Interviewer: What is the target?

Designer: A PadR family transcriptional regulator from Nonomuraea, possibly just one domain of it. The site is a largely acidic helical surface with neighbouring loops.

Interviewer: The target sequence is: MARGNQALSRFTDVALLVLISLAEGQKHGYRMIGDIEEFSGTSLEPGTLYGALMRLEEDGLIEAVQSVERHSPYRITETGRDALREQLGMLRRIEQAGVSRVV

The starting antibody Fv is: VH: QVQLVESGGGVVQPGRSLRLSCAASGFTLSDYTMHWVRQTTGKGLEWVAIIFRQSRNKYYADSVKGRLTISRDNSKNTLYLQMNSLRVEDTALYYCARQARGNGRWVDALEIWGQGTMVTVSS VL: DIQMTQSPSTLSASVGDRVTITCRASQSIDDDLAWYQQKPGKAPNLLIYKTSTLSSGVPSRFSGSGSGTEFTLTISSLQPDDFATYYCQQGVSELTFGQGTRVEIK

Predicted starting complex, target first:
């Protein structure tokens, strides 16, 4: 139970996790859930995933690969890769500051 | 030794039901994402269903949605496929399969297969 | 569905031959392709995943290459144990398999 970092994880965890998963390659919804469980241990509900996908697509960070199919795969855009790199850089700086101060 | 053994296949009439079992040994079933895949001479290998290791998430091929149900009983280390409203086109050799794990990555590969159990649907 | 088409359907070869099997996807699948070997009366056996990564215990004479829509499985020097049917499989979406390529003795 990680009560101390709840606020930090709430808004960016799902979007960040989706971007990490799609950075490896295009995939559709249930594969994203599976991949996120494997690398993060986080189990996502489908509704939570679809909400994140809608927002990420609206912001131009991901796109559907094939628009005519109900279960199209998604891929990360170049804007999405840039956003992902920025967030990972910020998390690295936060982790470094945290590790050096927790004794 | 890691092993999967299917059972419960047979000859049934259209519209009837069967339950297939897949007994796992040498590993804990709930640590792995599991699949059912079926095989015929005409259609070859056809994915049927998946059940995730951690979540209750289950997904099905369109051809079987609403009729087939994947489940598992962790206390018996056994995977199941409940098959209702069977059709002639469901005739196939049914395999259960264990999905590979990629050390923190989702791997779209089926590393361990059972021997299969034959389901024949005919009038 | 993403359709996977293999060629050839049947291939005759001799021990020692270099064998190449092709798999084509109906749309890009990046590098998310696996290869399986199946002998009569047996279940499929995983050879390669993610295009080129050998599964544990698979001999180094097997190799995979490709990306996007075109992929190959190569057996550098065919051995008696390699006469079998080979299937490709994509994992970008709902898993789909090629129709198979049977490698038989010439």
């Amino acid at each position: 139970m990680a009560r101390g970092n709840q606020a930090l994880s709430r808004f960016t965890d799902v979007a960040l996790l989706v971007l990490i998963s799609l950075a490896e390659g295009q995939k559709h919804g249930y594969r994203m859930i599976g991949d996120i469980e494997e690398f993060s241990g986080t189990s996502l509900e489908p509704g939570t995933l679809y909400g994140a996908l809608m927002r990420l697509e609206e912001d131009g960070l991901i796109e559907a690969v094939q628009s005519v199919e109900r279960h199209s795969p998604y891929r990360i855009t170049e804007t999405g890769r840039d956003a992902l790199r920025e967030q990972l850089g910020m998390l690295r700086r936060i982790e470094q500051a945290g590790v050096s101060r927790v004794v | 030794q890691v092993q999967l053994v299917e059972s419960g296949g047979g000859v049934v009439q259209p519209g009837r039901s069967l339950r297939l079992s897949c007994a796992a040994s040498g590993f804990t079933l709930s640590d792995y994402t599991m699949h059912w895949v079926r095989q015929t001479t005409g259609k070859g290998l056809e994915w049927v269903a998946i059940i995730f290791r951690q979540s209750r998430n289950k997904y099905y091929a369109d051809s079987v949605k609403g009729r087939l149900t994947i489940s598992r009983d962790n206390s018996k280390n056994t995977l199941y496929l409940q098959m209702n409203s069977l059709r002639v086109e469901d005739t196939a050799l049914y395999y259960c399969a264990r999905q590979a794990r990629g050390n923190g990555r989702w791997v779209d590969a089926l590393e361990i297969w059972g021997q299969g159990t034959m389901v024949t649907v005919s009038s | 569905d993403i359709q996977m088409t293999q060629s050839p359907s049947t291939l005759s070869a001799s021990v020692g031959d270099r064998v190449t099997i092709t798999c084509r996807a109906s749309q890009s699948i990046d590098d998310d392709l696996a290869w399986y070997q199946q002998k009569p009366g047996k279940a499929p056996n995983l050879l390669i995943y993610k295009t080129s990564t050998l599964s544990s215990g698979v001999p180094s004479r097997f190799s995979g290459s490709g990306s996007g829509t075109e992929f190959t499985l190569t057996i550098s020097s065919l051995q008696p144990d390699d006469f079998a049917t080979y299937y490709c499989q994509q994992g970008v979406s709902e898993l789909t398999f090629g129709q198979g390529t049977r490698v038989e003795i010439k």

How should I read the results?

Designer: Every structure and outcome is a computed prediction, untested by experiment. Numbering runs sequentially along each chain. Binder residues carry HC or LC, for heavy or light chain, and unlabelled residues are the target's.

Interviewer: What's the predicted binding outcome of HC R53K/R101K/D108N?

Designer: A large reduction, with no reliable pose. In the starting design, HC Arg53 and HC Arg101 form salt bridges with Glu38, and HC Asp108 forms one with Arg31. Shortening both bases while neutralising the acid may disturb too much charge pairing.

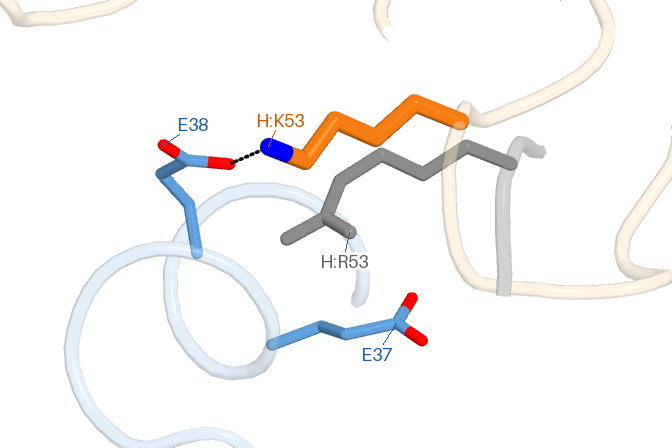
HC R53K near Glu37 and Glu38, with the old side chain gray, the new one orange and target residues blue. Here and below, any dashes link polar atoms that lie close in one sampled model; the discussion ignores those that don't recur across predictions.

Interviewer: Is the HC W106K/LC L95Y variant predicted to lose affinity?

Designer: Yes, heavily, and its placement becomes uncertain. HC Trp106 in CDR-H3 lies against Arg31, Gly34 and Asp35, while LC Leu95 only grazes Tyr30. Lysine probably cannot replace that broad ring, though the added tyrosine could also interfere.

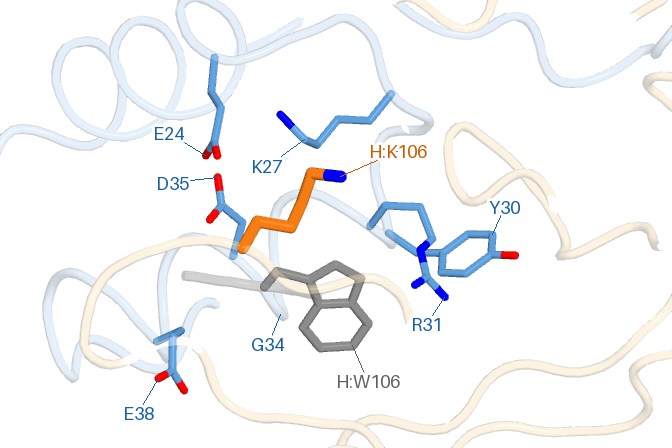
HC W106K near Arg31, Gly34 and Asp35.

Interviewer: Is HC Q54L modelled as a worse binder than the best design so far?

Designer: No, about the same. This CDR-H2 glutamine skims Glu37, Gly41 and Ser43. Leucine sits more snugly against Glu37 and Gly41, and the HC Ser55 backbone gains a hydrogen bond to Glu37, without evident benefit. The starting design stays.

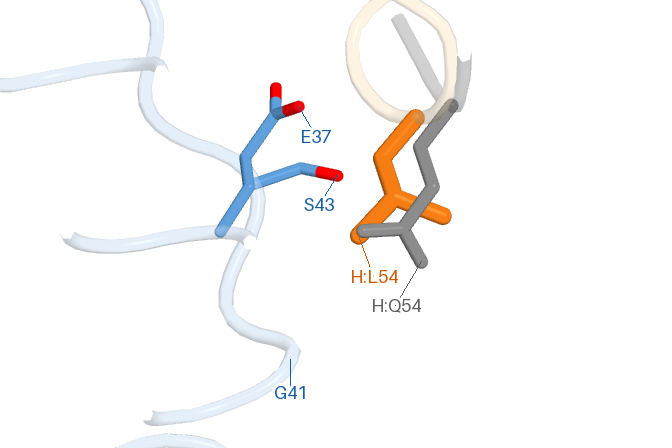
HC Q54L beside Glu37, Gly41 and Ser43.

Interviewer: Should I expect HC R105I/LC S93Y to boost binding?

Designer: No, expect a steep decline, with no dependable pose. Isoleucine cannot keep HC Arg105's salt bridge to Glu24, and tyrosine may crowd the spot where LC Ser93 meets His28. Either could be responsible.

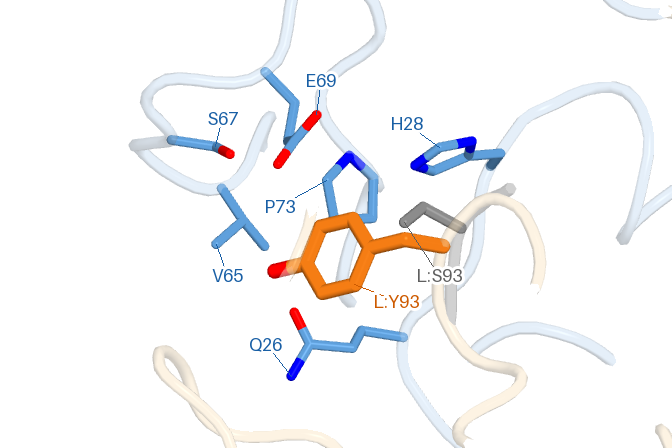
LC S93Y near Gln26, His28 and Glu69.

Interviewer: Does LC D32K/G91L represent a predicted improvement?

Designer: No, a regression, and the pose is unresolved. LC Asp32 has no stable contact, while the LC Gly91 backbone hydrogen-bonds to Arg31. Positive charge and extra bulk near that arginine are both plausible problems.

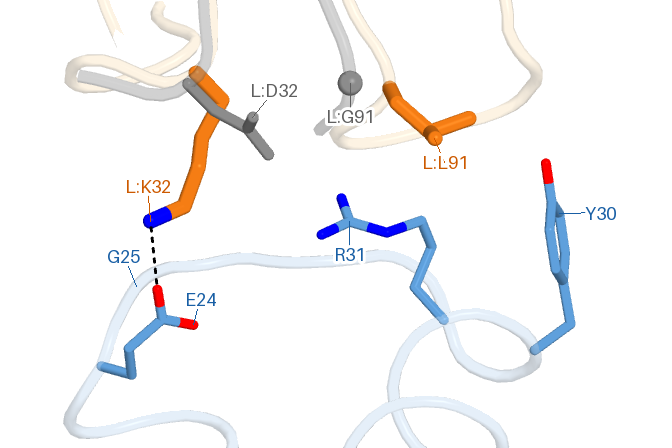
LC G91L and LC D32K near Tyr30 and Arg31.

Interviewer: Up, down, or flat: predicted binding after HC R53K alone?

Designer: Flat, so the starting design stands. Lysine preserves the salt bridge to Glu38, suggesting either base serves here. This swap alone doesn't account for the earlier triple's decline.

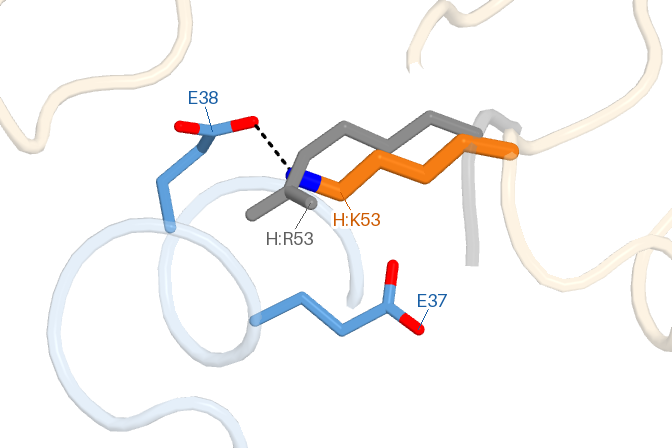
HC R53K beside Glu37 and Glu38.

Interviewer: What's the computed outcome of HC F52Y/G104S/LC G91D?

Designer: A large reduction, without a trustworthy pose. HC Phe52 rests on Tyr30, Ile33 and Gly34, where an added hydroxyl may fit poorly. The other swaps put side chains on glycines near Glu38 and Arg31, so the cause is unclear.

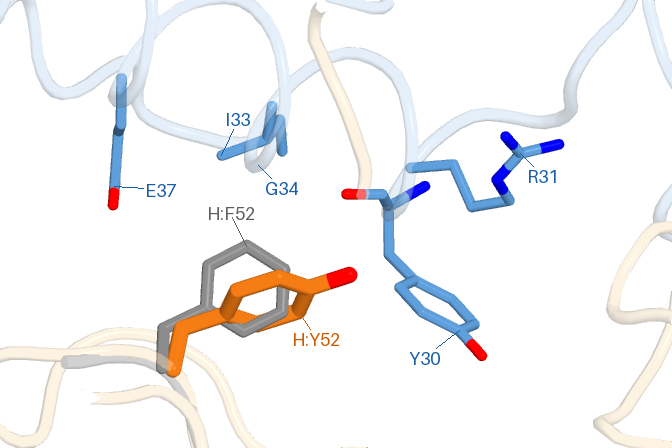
HC F52Y laid onto the earlier design's pose, near Tyr30, Ile33 and Gly34.

Interviewer: Does HC Q54L/W106F/LC G91S lose affinity in the predictions?

Designer: No, it gains, becoming the best design so far. HC Phe106 gives up tryptophan's backbone hydrogen bond to Asp35, but still covers Arg31, Gly34 and Asp35 and adds Glu38. LC Ser91 retains the backbone bond to Arg31, and HC Leu54 leans on Glu37. That leucine was neutral alone, so the other swaps or the combination probably matter. All three carry forward.

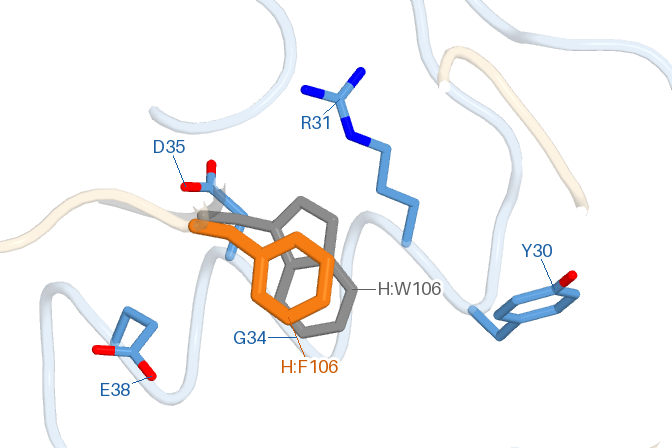
HC W106F against Arg31, Gly34, Asp35 and Glu38.

Interviewer: Is HC R53H/LC S93N predicted to bind worse than that design?

Designer: Yes, worse. LC Asn93 keeps the His28 contact and adds a hydrogen bond to Glu69, but HC His53 loses the Glu38 salt bridge. Since lysine was tolerated there, the shorter, mostly neutral histidine is the likelier cause.

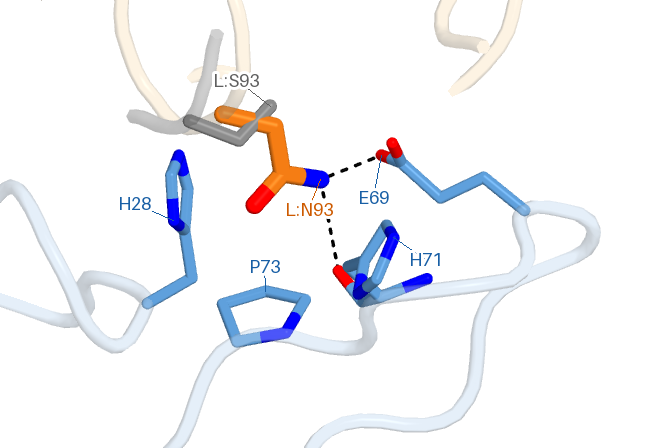
LC S93N beside His28 and Glu69.

Interviewer: Should I expect a boost from LC V92F?

Designer: Yes, a boost is likely, and it is kept. In CDR-L3, valine touches Gln26 and Pro73 and shares a backbone hydrogen bond with His28. Phenylalanine packs against all three. Its broader surface seems to outweigh losing that bond and some LC Asp30 contact with Gln26.

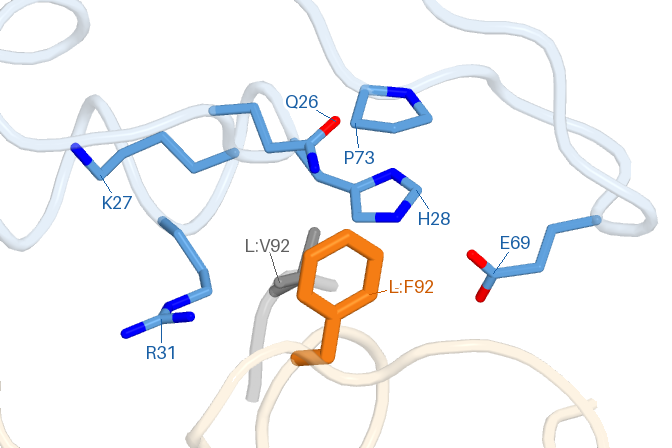
LC V92F among Gln26, His28 and Pro73.

Interviewer: Does HC S55G/D108E improve modelled binding?

Designer: Yes, and both swaps carry forward. HC Glu108 keeps the Arg31 salt bridge and, being longer, also hydrogen-bonds to Tyr30. HC Gly55 drops serine's contacts with Glu37 and Ser43, while neighbouring HC Arg56 engages Ser43 and Glu45. Extra reach or a more flexible loop could explain the gain.

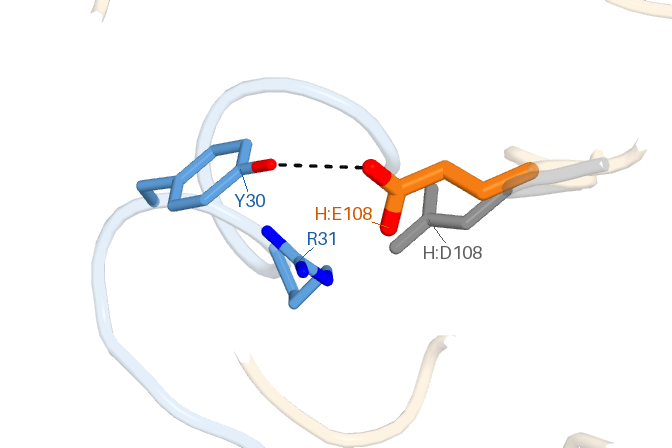
HC D108E beside Tyr30 and Arg31.

Interviewer: Up, down, or flat: computed binding after LC E94Q/L95Q?

Designer: Flat, so neither is adopted. Both original residues only brush Arg31. LC Gln94 grazes Tyr30, and LC Gln95 makes no lasting contact. HC Glu108 loses its Arg31 salt bridge while settling against Tyr30, so that bridge may be replaceable.

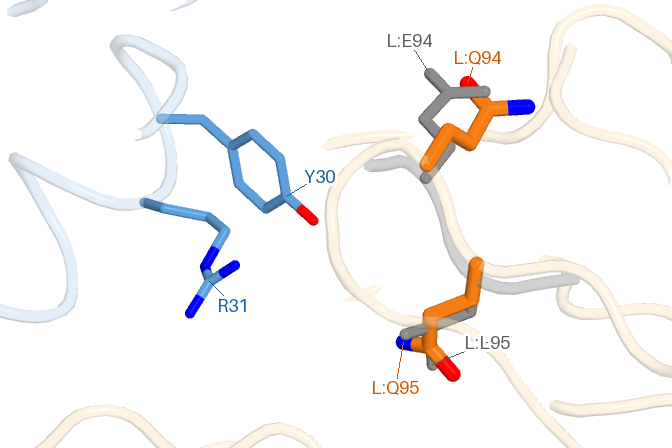
LC E94Q and LC L95Q near Tyr30 and Arg31.

Interviewer: What's the predicted outcome of HC L54N/R56Y/G104D?

Designer: A reduction. HC Asn54 loses leucine's close fit against Glu37, Gly41 and Ser43, and HC Tyr56 gives up arginine's bonds to Ser43 and Glu45. HC Asp104 gains contact with Phe39 but brings negative charge near Asp35 and Glu38. Any of these might contribute.

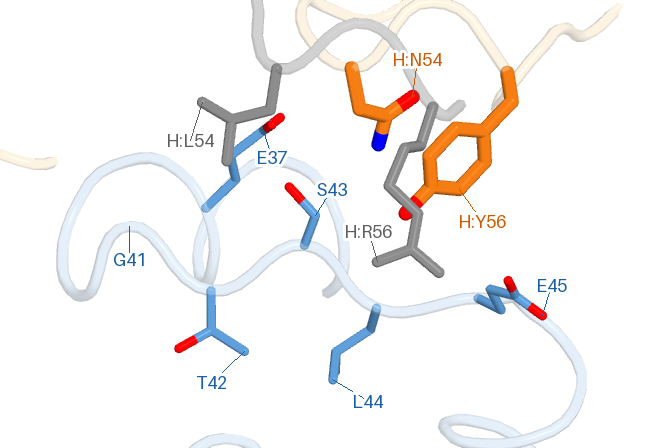
HC L54N and HC R56Y near Glu37, Ser43 and Glu45.

Interviewer: Is HC N57L/G104S/F106I expected to lose affinity?

Designer: Yes, severely, leaving no credible pose. Leucine cannot make HC Asn57's side-chain hydrogen bonds to Glu37 and the Leu44 backbone. Branched isoleucine may cover the helix less well than HC Phe106, and HC Gly104 may need to stay small. Their effects can't be separated.

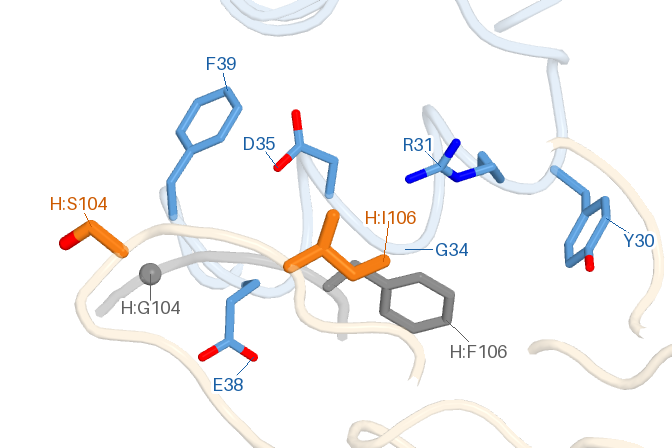
HC F106I and HC G104S near Gly34, Asp35, Glu38 and Phe39.

Interviewer: Is HC Q99N a worse binder than the best design so far?

Designer: Yes, it is predicted to bind worse, though neither residue steadily touches the target. HC Arg56 and HC Asn57 lose hydrogen bonds to Ser43 and Glu37. Direct contacts don't explain this, but the glutamine may support CDR-H3's shape.

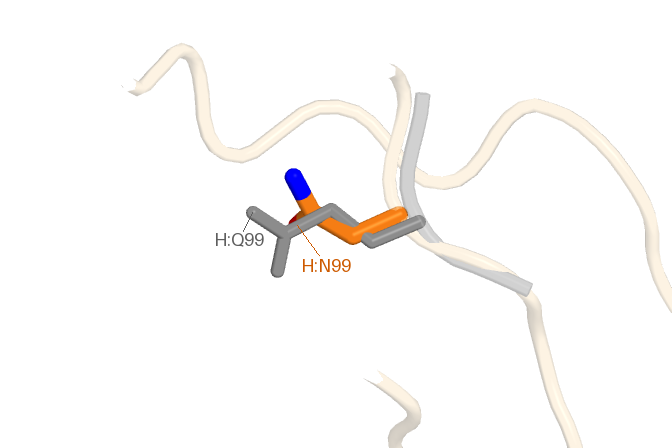
HC Q99N, with no target residue close enough to be drawn.

Interviewer: Should I expect HC R56N/LC E94L to boost binding?

Designer: Yes, a boost is likely, and both are kept. Where glutamate only brushed Arg31, LC Leu94 lies against Tyr30 and hydrogen-bonds to it through its backbone. HC Asn56 gives up the Ser43 and Glu45 contacts, so they appear dispensable. A nonpolar side chain against the tyrosine ring plausibly helps, though neither swap is tried alone.

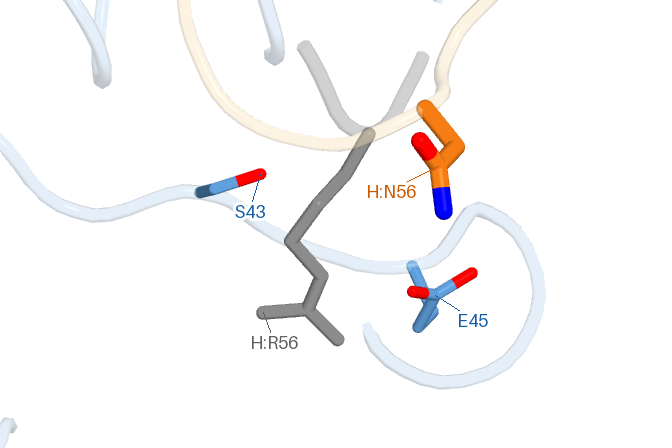
HC R56N near Ser43 and Glu45.

Interviewer: Does HC N57D/E108G represent a predicted improvement?

Designer: No, a regression. HC Asp57 touches Pro46 but lacks asparagine's amide donor, and the hydrogen bond to the Leu44 backbone disappears. HC Gly108 removes the Arg31 salt bridge. Either loss could matter.

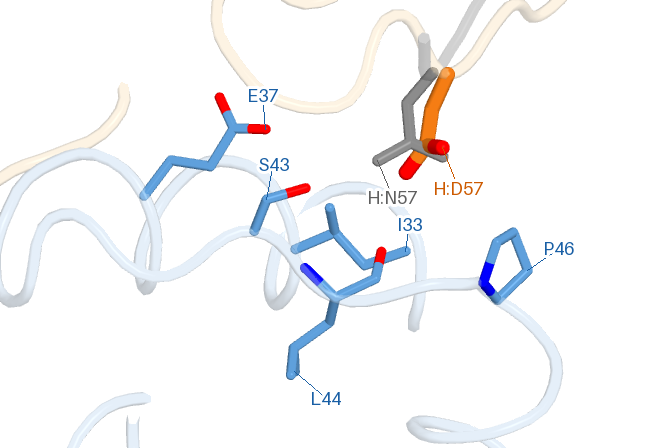
HC N57D near Glu37, Leu44 and Pro46.

Interviewer: Which design is best overall?

Designer: The one carrying HC Q54L/S55G/R56N/W106F/D108E and LC G91S/V92F/E94L. It is predicted to bind far better than the start, with a confidently modelled interface.

Its sequence is: VH: QVQLVESGGGVVQPGRSLRLSCAASGFTLSDYTMHWVRQTTGKGLEWVAIIFRLGNNKYYADSVKGRLTISRDNSKNTLYLQMNSLRVEDTALYYCARQARGNGRFVEALEIWGQGTMVTVSS VL: DIQMTQSPSTLSASVGDRVTITCRASQSIDDDLAWYQQKPGKAPNLLIYKTSTLSSGVPSRFSGSGSGTEFTLTISSLQPDDFATYYCQQSFSLLTFGQGTRVEIK

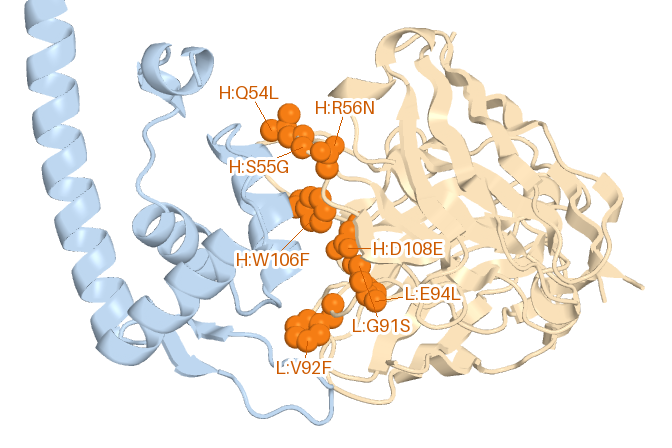
The whole final complex, with the target pale blue, the binder pale orange and side chains that differ from the start as orange spheres.

Interviewer: What does this target want from a binder?

Designer: The predictions favor nonpolar packing surrounded by matched charges. That means aromatic rings at HC 52 and HC 106 over the helix around Gly34, phenylalanine at LC 92 against Gln26, His28 and Pro73, and probably leucine at LC 94, joining HC Tyr59 on Tyr30. The favored design has bases at HC 53 and HC 101 for Glu38 and at HC 105 for Glu24, acids at HC 108 and LC 32 for Arg31, and HC Asn57 bonding to the Leu44 backbone.

They argue against shortening HC Gln99. More tentatively, since these swaps come in groups, they disfavor stripping those charges, losing the ring at HC 106, replacing HC Asn57 or HC Gly104, and going larger than serine at LC 91.